A lone tryptophan sits on a strand at one side of this largely helical binding site, which belongs to a plasmid stabilization system protein from Bacteria candidate phyla. The binder is an antibody Fv. All structures and outcomes here are computed predictions, and none has been measured.

Target sequence: MELRFRESAVVDVRTFVTSYIEGFFELYSDTGIWSEDAILQNVFSNGEKLFRDLYDAIEMQLSGSRVLGRKKLDRGWYECRFRSGTRLIIVYYSEDKKARIRWIESMHIERKPIIF

Starting Fv: VH: QVQLVQSGAEVKKPGASVKVSCKASGYTFTDHYIHWVRQAPGQGLEWMGTIDPESGDTNYAQKFQGRVSMTRDTSTSTVYMELSSLRYEDTAVYYCARPNFDESSGKIEGFGFSLAYWGQGTLVTVSS VL: QSVLTQPASVSGSPGQSITISCTGTSSRKILILFVSWYQQHPGKAPKLMIYENSKRPSGVSSRFSGSKSGNTASLTISGLQAEDEADYYCFSALTRNLLVFGGGTKLTVL

This is the structural model for those sequences.
């Protein structure tokens, strides 16, 4: 099966990552310890890595011929729950069996609390 | 092959509404968001909002919240942008636009805001 | 005024390189992770030149390149030509409801 992302799923990932980098920028800025330049380099590097890691984790989990542990939902959708590191990811997908495409429709990505 | 064809120019009075159409062809209409962008004479580009043609869900720029309504008709592969309570400063060219898509990876290129395909623009003039 | 800051104008001579910047406002939490760039000739719709900070769409000249360092994205045009004279806009998504163009930069080829 070919894996494809609906635009809604891409927006879900983008929204999560931009919120993530904003949260860390605020945290680092509130310390008063780091220069703005050092903060920016760190949060953007981590944001780009997080974005790549999320896509890679989803592709690893859902690109096979079968998705282990999937739960069938109403209206022909499926739910797949897994962890990437310690972060829970819930992916909602559909399958177009005629085209042999698995469509990633939306997702929820666990927002980890910032602990001091 | 992807085409976005917009309705023609309109002249409106202050306080009226305008509804601009954008007919999509050359791709599966419900697969991609449509963005609306406007440009007042001599000014820069201004993002107005998006519509998901599959669900009808919308996201509007705060500036237009309460005055803009974006809808679609999947049977004609057409999206609509309606702007109400028109003011002189709403005089602009209004564009619809669609993001890239990377067929080889199955991902939306540019993360949903890499606007590769544009309509020809619709001039809306607000005058008394 | 846009929260993405571009110079109002830049100029260069044929054959030279020029760079147009696009900077988010860190103090207002305007952080640009990914940027796209658009070229617009008078009376025409914008044309996508760069996406994901540095990628070129098919059919865009390799004279156009993009980069990003910190909260500043850059569009560089090498081997400047008369037809490069246009307005240039950066664009980024900040939240689901806040996608923003920069204020635009007029490029003049002298």
């Amino acid at each position: 099966m070919e894996l494809r992302f609906r635009e809604s799923a891409v927006v879900d990932v983008r929204t999560f990552v931009t919120s993530y980098i904003e949260g860390f920028f605020e945290l680092y800025s509130d310390t008063g310890i780091w220069s703005e330049d050092a903060i920016l380099q760190n949060v953007f590097s981590n944001g780009e890595k997080l974005f790549r890691d999320l896509y890679d984790a989803i592709e690893m989990q859902l690109s096979g011929s079968r998705v282990l542990g999937r739960k069938k939902l109403d209206r022909g959708w499926y739910e797949c729950r897994f962890r990437s590191g310690t972060r829970l990811i819930i992916v909602y997908y559909s399958e177009d069996k005629k085209a042999r495409i698995r469509w990633i429709e939306s997702m929820h990505i666990e927002r980890k609390p910032i602990i001091f | 092959q992807v085409q976005l064809v917009q309705s023609g120019a309109e002249v409106k009075k202050p306080g009226a509404s305008v509804k601009v159409s954008c007919k999509a062809s050359g791709y599966t209409f419900t697969d991609h968001y449509i963005h609306w962008v406007r440009q007042a004479p001599g000014q820069g580009l201004e993002w107005m909002g998006t519509i998901d043609p599959e669900s009808g869900d919308t996201n509007y720029a705060q500036k237009f919240q309460g005055r803009v309504s974006m809808t679609r008709d999947t049977s004609t592969s057409t999206v609509y942008m309606e702007l109400s309570s028109l003011r002189y400063e709403d005089t602009a060219v209004y564009y619809c636009a669609r993001p890239n898509f990377d067929e080889s990876s199955g991902k939306i290129e540019g993360f949903g805001f890499s606007l590769a395909y544009w309509g020809q623009g619709t001039l809306v003039t607000v005058s008394s | 005024q846009s929260v993405l800051t571009q110079p109002a104008s830049v100029s260069g001579s044929p054959g030279q390189s020029i760079t147009i910047s696009c900077t988010g406002t860190s103090s207002r939490k305007i952080l640009i992770l990914f940027v796209s760039w658009y070229q617009q000739h008078p009376g025409k719709a914008p044309k996508l030149m760069i996406y994901e900070n540095s990628k070129r769409p098919s059919g865009v000249s390799s004279r156009f390149s993009g980069s990003k360092s910190g909260n500043t994205a850059s569009l560089t045009i090498s081997g400047l030509q008369a037809e490069d004279e246009a307005d240039y806009y950066c664009f980024s998504a900040l939240t689901r409801n806040l996608l923003v163009f920069g204020g635009g930069t007029k490029l003049t080829v002298l």

Binder residues are marked VH or VL and numbered sequentially along each chain; unmarked residues are the target's. Each mutant is made from, and compared with, the template, meaning the best design so far.

## VH 110 and VL 96

What happens with arginine in place of VH Gly110 and lysine in place of VL Arg96?

Prediction: A large gain, and both swaps enter the template. VH Arg110 makes a backbone hydrogen bond to Tyr55, where glycine has no lasting contact. VL Lys96 gives up a salt bridge to Asp12 and only grazes Val11 and Thr15. The VH swap seems the likelier contributor, but neither is tested alone.

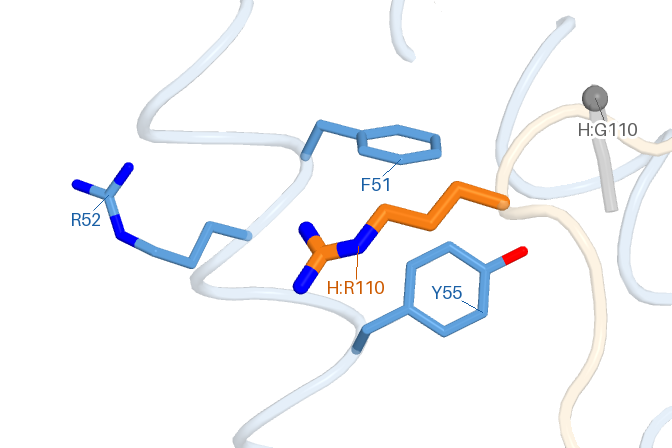
Arginine (orange) in place of VH Gly110 (gray), with target Phe51, Arg52 and Tyr55 (blue). Here and below, any dashes link polar atoms that lie close in one sampled model; some don't hold up in repeat predictions, and the text doesn't count them.

## VH 33 and VH 103

How does leucine in place of VH Tyr33 fare alongside glutamine in place of VH Glu103?

Prediction: The mutant comes out behind. Leucine keeps the tyrosine's backbone hydrogen bond and packing with Glu7, while glutamine, like glutamate, only brushes Arg4. Such similar contacts leave the loss unexplained.

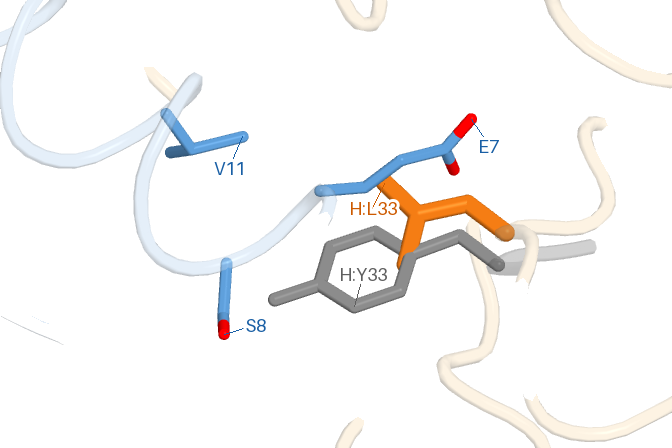
Leucine in place of VH Tyr33, with Glu7, Ser8 and Val11.

## VH 32 and VH 108

What about leucine in place of VH His32, with lysine in place of VH Ile108?

Prediction: A loss. Isoleucine rests against Phe5, whereas lysine merely skims it and its neighbours, and the leucine adds only a faint touch on Glu7. A charged side chain may be a poor partner for that aromatic ring.

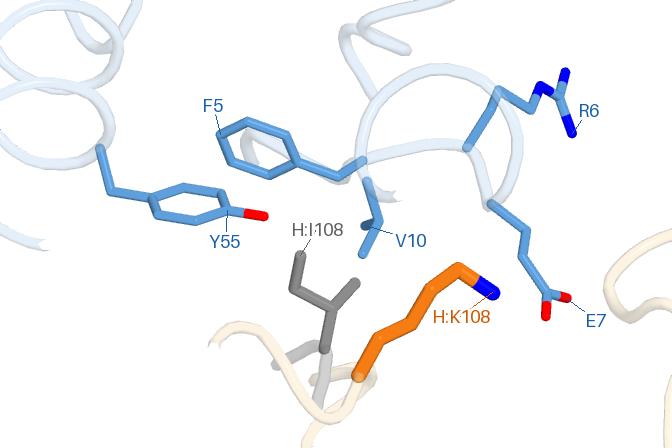
Lysine in place of VH Ile108, with Phe5, Arg6, Glu7, Val10 and Tyr55.

## VH 108 and VL 32

What follows from glutamine in place of VH Ile108 and tyrosine in place of VL Ile32?

Prediction: This pair falls behind the template. Glutamine loses the Phe5 contact, and tyrosine engages Phe44 no more closely than isoleucine does. Both polar replacements at VH 108 accompany losses, suggesting a preference for a hydrophobic residue.

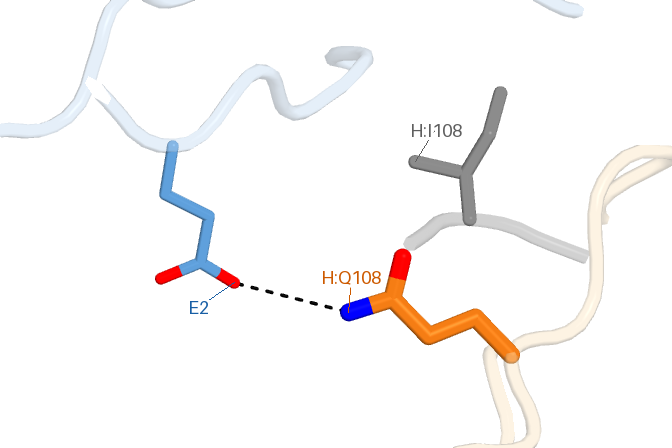
Glutamine in place of VH Ile108, with Glu2.

## VH 103 and VL 32

Where does a mutant land with aspartate in place of VH Glu103 and valine in place of VL Ile32?

Prediction: Far behind. The shorter acid loses a light contact with Arg4, which forms a salt bridge with VH Asp102. Valine still grazes Phe44, but framework residue VL Asn71 leaves Leu40. These shifts do not readily explain so large a loss.

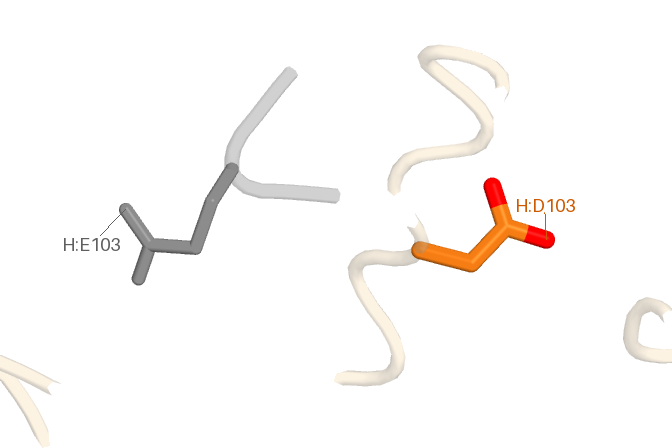
Aspartate in place of VH Glu103, with no target residue near enough to show.

## VH 54 and VH 103

What comes of tyrosine in place of VH Glu54 and serine in place of VH Glu103?

Prediction: The mutant comes out ahead and becomes the template. Tyrosine lies against Arg6 and hydrogen-bonds to it, where glutamate has no stable partner. Serine turns a glancing contact with Arg4 into a hydrogen bond, nestles against Trp103 and pairs backbones with Phe5. Its small size may let CDR-H3 approach the strands, though either swap could supply the gain.

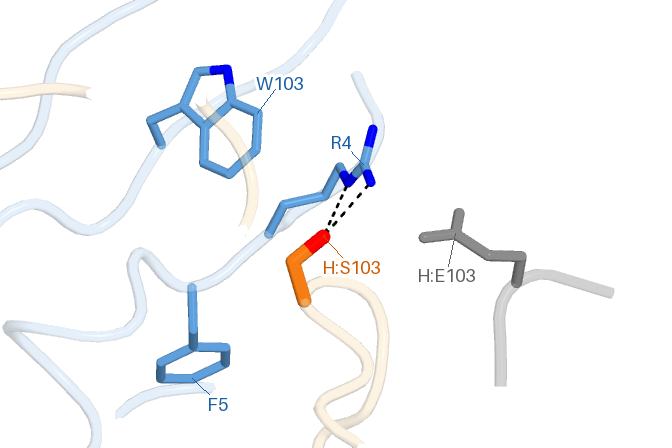
Serine in place of VH Glu103, with Arg4, Phe5 and Trp103.

## VH 33 and VL 26

What is the effect of arginine in place of VH Tyr33 and glycine in place of VL Ser26?

Prediction: The template stays ahead. Arginine still meets Glu7 but lacks the tyrosine's hydrogen bonds and its contact with Val11. Glycine surrenders the serine's packing with Phe25 and hydrogen bond to Glu36, and the salt bridge from VL Lys29 to Glu26 also goes. Either swap could be costly.

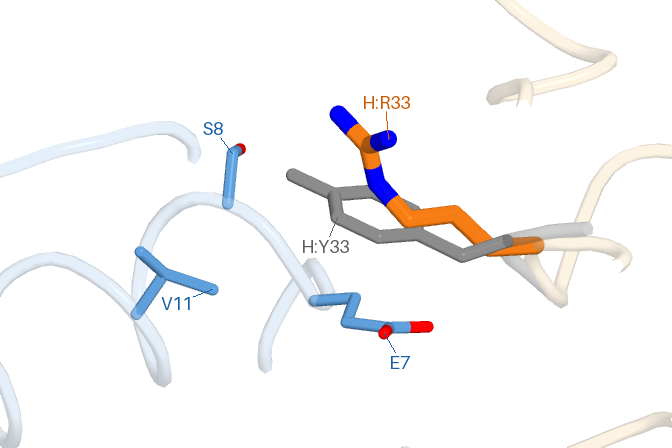
Arginine in place of VH Tyr33, with Glu7, Ser8 and Val11.

## VH 104 and VH 112

How do asparagine in place of VH Ser104 and histidine in place of VH Gly112 perform?

Prediction: Together they bring a loss. Asparagine hydrogen-bonds to Arg4, which serine only brushes, and position VH 112 trades a faint touch on Glu7 for one on Arg14. The contacts offer no clear cause; perhaps the loop needs glycine's flexibility.

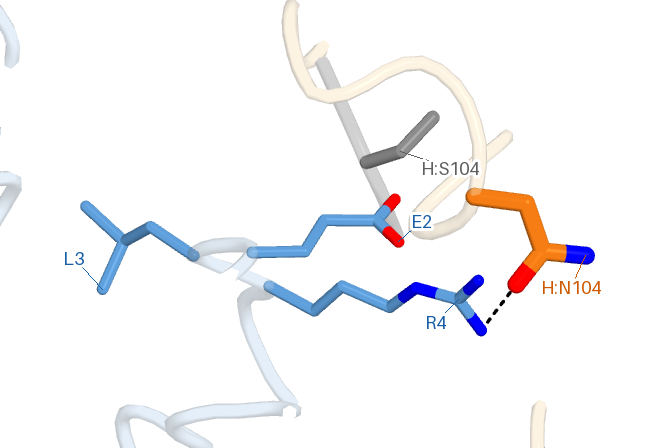
Asparagine in place of VH Ser104, with Glu2, Leu3 and Arg4.

## VH 32 and VL 32

What happens with asparagine in place of VH His32 and valine in place of VL Ile32?

Prediction: A gain, so both swaps are carried forward. Before and after, these positions only graze Glu7 and Phe44, respectively. Elsewhere, VH Tyr33 settles against Ser8 and VH Gly112 gains a backbone hydrogen bond to Arg14, while VH Ser103 loses its Phe5 pairing and VL Leu31 leaves Ile21 and Glu22. The benefit may be indirect, and the same valine appears in an earlier large loss.

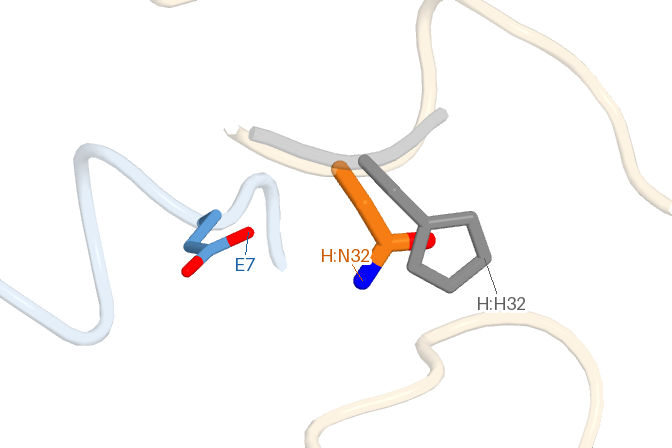
Asparagine in place of VH His32, with Glu7.

## VH 52 and VH 104

What about serine in place of VH Asp52, with proline in place of VH Ser104?

Prediction: This mutant comes out far behind. The old residues touch Ser8 and Arg4 only lightly; the new serine has no lasting contact and proline skims Glu2. Further away, VH Tyr33 leaves Val11 and VH Tyr54 loses its hydrogen bond to Arg6. Proline's rigidity may reshape CDR-H3 and shift the fit.

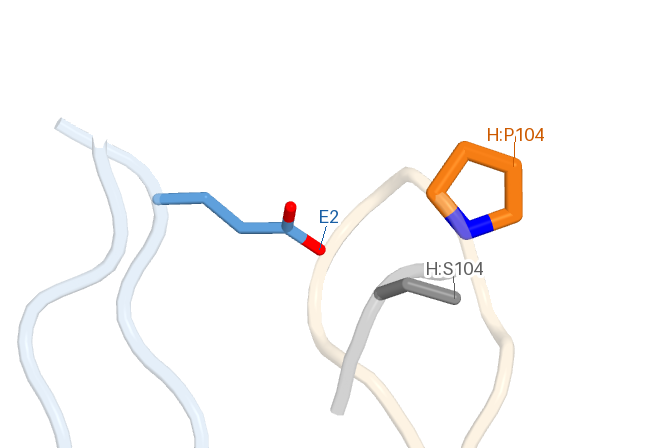
Proline in place of VH Ser104, with Glu2.

## VH 99 and VL 34

How does isoleucine in place of VH Pro99 fare with arginine in place of VL Phe34?

Prediction: The result is a loss. Isoleucine preserves the contact with Glu7. Arginine forms a salt bridge with Glu48 but forfeits the phenylalanine's packing against Glu48 and Phe51, and VH Phe101 comes away from Glu7 and Val10. The charge pair may not repay the lost packing.

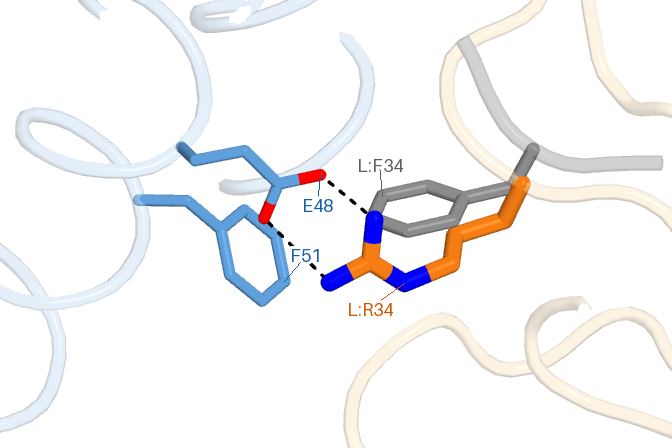
Arginine in place of VL Phe34, with Glu48 and Phe51.

## VH 54 and VH 113

What follows from glutamine in place of VH Tyr54 and valine in place of VH Phe113?

Prediction: The pair finishes behind. Glutamine scarcely reaches Arg6, losing the tyrosine's hydrogen bond and close fit, while valine retains contact with Arg14. A broad ring plausibly suits the flat end of Arg6 better, although the smaller valine may matter too.

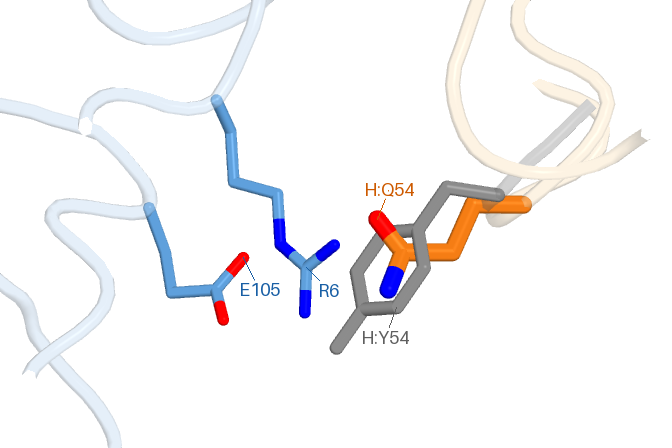
Glutamine in place of VH Tyr54, with Arg6 and Glu105.

## VH 33 and VH 111

What comes of phenylalanine in place of VH Tyr33 and leucine in place of VH Phe111?

Prediction: A loss against the template. Phenylalanine reproduces the tyrosine's contacts. Leucine keeps Phe51 and makes a backbone hydrogen bond to Arg14, as VH Gly112 loses its own, but no longer covers Arg52 or Tyr55. Spanning that stretch of helix may take a ring, though the missing tyrosine hydroxyl could also count.

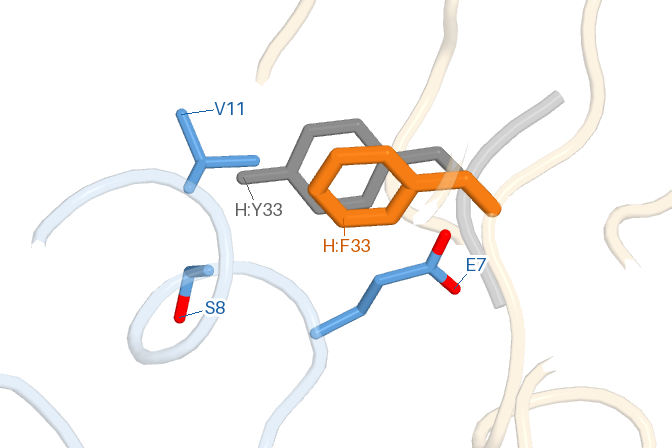
Phenylalanine in place of VH Tyr33, with Glu7, Ser8 and Val11.

## VH 103 and VL 94

What is the effect of phenylalanine in place of VH Ser103 and tyrosine in place of VL Leu94?

Prediction: The loss is large. Phenylalanine lies against Arg4 and Trp103 without the serine's hydrogen bonds. Tyrosine reaches Thr18 and hydrogen-bonds to Glu22, where leucine only grazes Thr18. Yet VH Tyr33 and VH Tyr54 both lose contacts, suggesting that the added bulk displaces other loops.

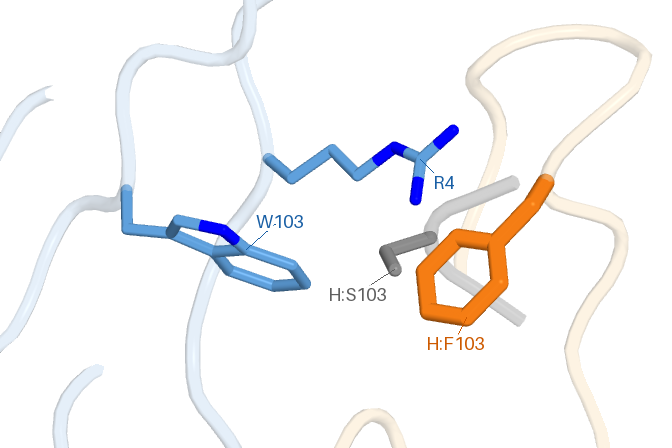
Phenylalanine in place of VH Ser103, with Arg4 and Trp103.

## VH 54 and VH 101

Where does a mutant land with glycine in place of VH Tyr54 and isoleucine in place of VH Phe101?

Prediction: It ends up far behind. Neither new residue holds a contact, so the tyrosine's grip on Arg6 disappears along with the phenylalanine's cover of Phe5, Glu7 and Val10. New salt bridges, from VH Asp31 to Arg6 and VH Arg110 to Asp56, apparently cannot compensate.

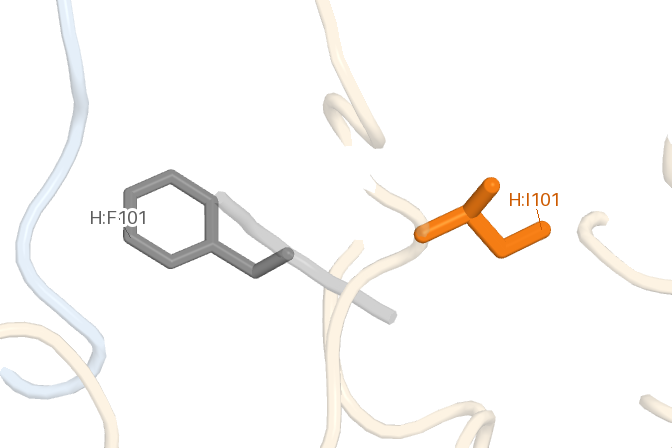
Isoleucine in place of VH Phe101, with no target residue near enough to show.

## VH 33 and VL 34

How do lysine in place of VH Tyr33 and methionine in place of VL Phe34 perform?

Prediction: They come out behind. Lysine holds Glu7 but loses Ser8 and Val11; methionine holds Glu48 but loses Phe51. Each flexible chain seems to cover less of the helical surface than the ring it replaces.

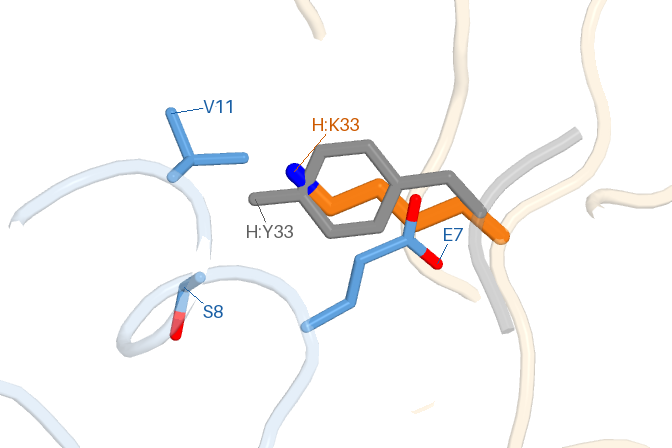
Lysine in place of VH Tyr33, with Glu7, Ser8 and Val11.

## The resulting design

The best design overall is the template established by the swaps at VH 32 and VL 32. It carries VH Asn32, VH Tyr54, VH Ser103, VH Arg110, VL Val32 and VL Lys96, and comes out far ahead of the start in the prediction, with a confidently modelled interface.

Final Fv: VH: QVQLVQSGAEVKKPGASVKVSCKASGYTFTDNYIHWVRQAPGQGLEWMGTIDPYSGDTNYAQKFQGRVSMTRDTSTSTVYMELSSLRYEDTAVYYCARPNFDSSSGKIERFGFSLAYWGQGTLVTVSS VL: QSVLTQPASVSGSPGQSITISCTGTSSRKILVLFVSWYQQHPGKAPKLMIYENSKRPSGVSSRFSGSKSGNTASLTISGLQAEDEADYYCFSALTKNLLVFGGGTKLTVL

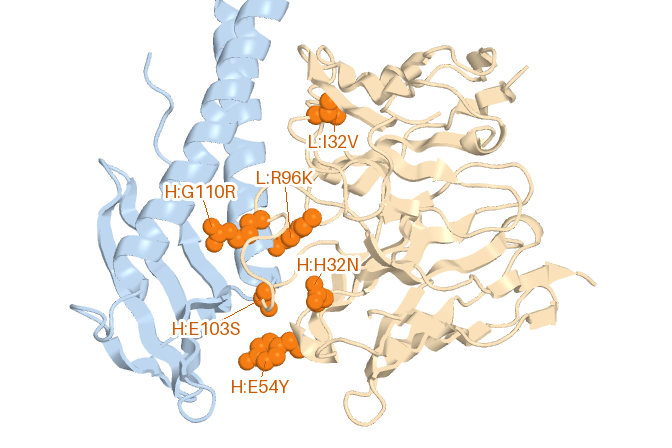
The final complex, with the target pale blue, the binder pale orange and side chains that differ from the start as orange spheres.

## What does this target want from a binder?

Since every swap has a partner, single-position preferences are inferences. The predictions favor aromatic rings across the site: VH Tyr33 over Glu7, Ser8 and Val11, VH Tyr54 against Arg6, VH Phe101 by Phe5 and Val10, and VH Phe111 and VL Phe34 around Phe51. They also favor a small hydrogen-bonding residue at VH 103, beside Arg4 and Trp103, and arginine at VH 110, which in the final model lies against Tyr55 and pairs with Glu59.

Isoleucine at VH 108, glycine at VH 112 and serine at VL 26 appear worth keeping. CDR-L1 also supplies hydrophobic contact, with VL Leu31 and VL Leu33 together covering Ile21, Phe25 and Phe44.

The predictions argue against bulk or an acid at VH 103, proline at VH 104, and trading interface rings for smaller or charged side chains, even when a salt bridge forms in return.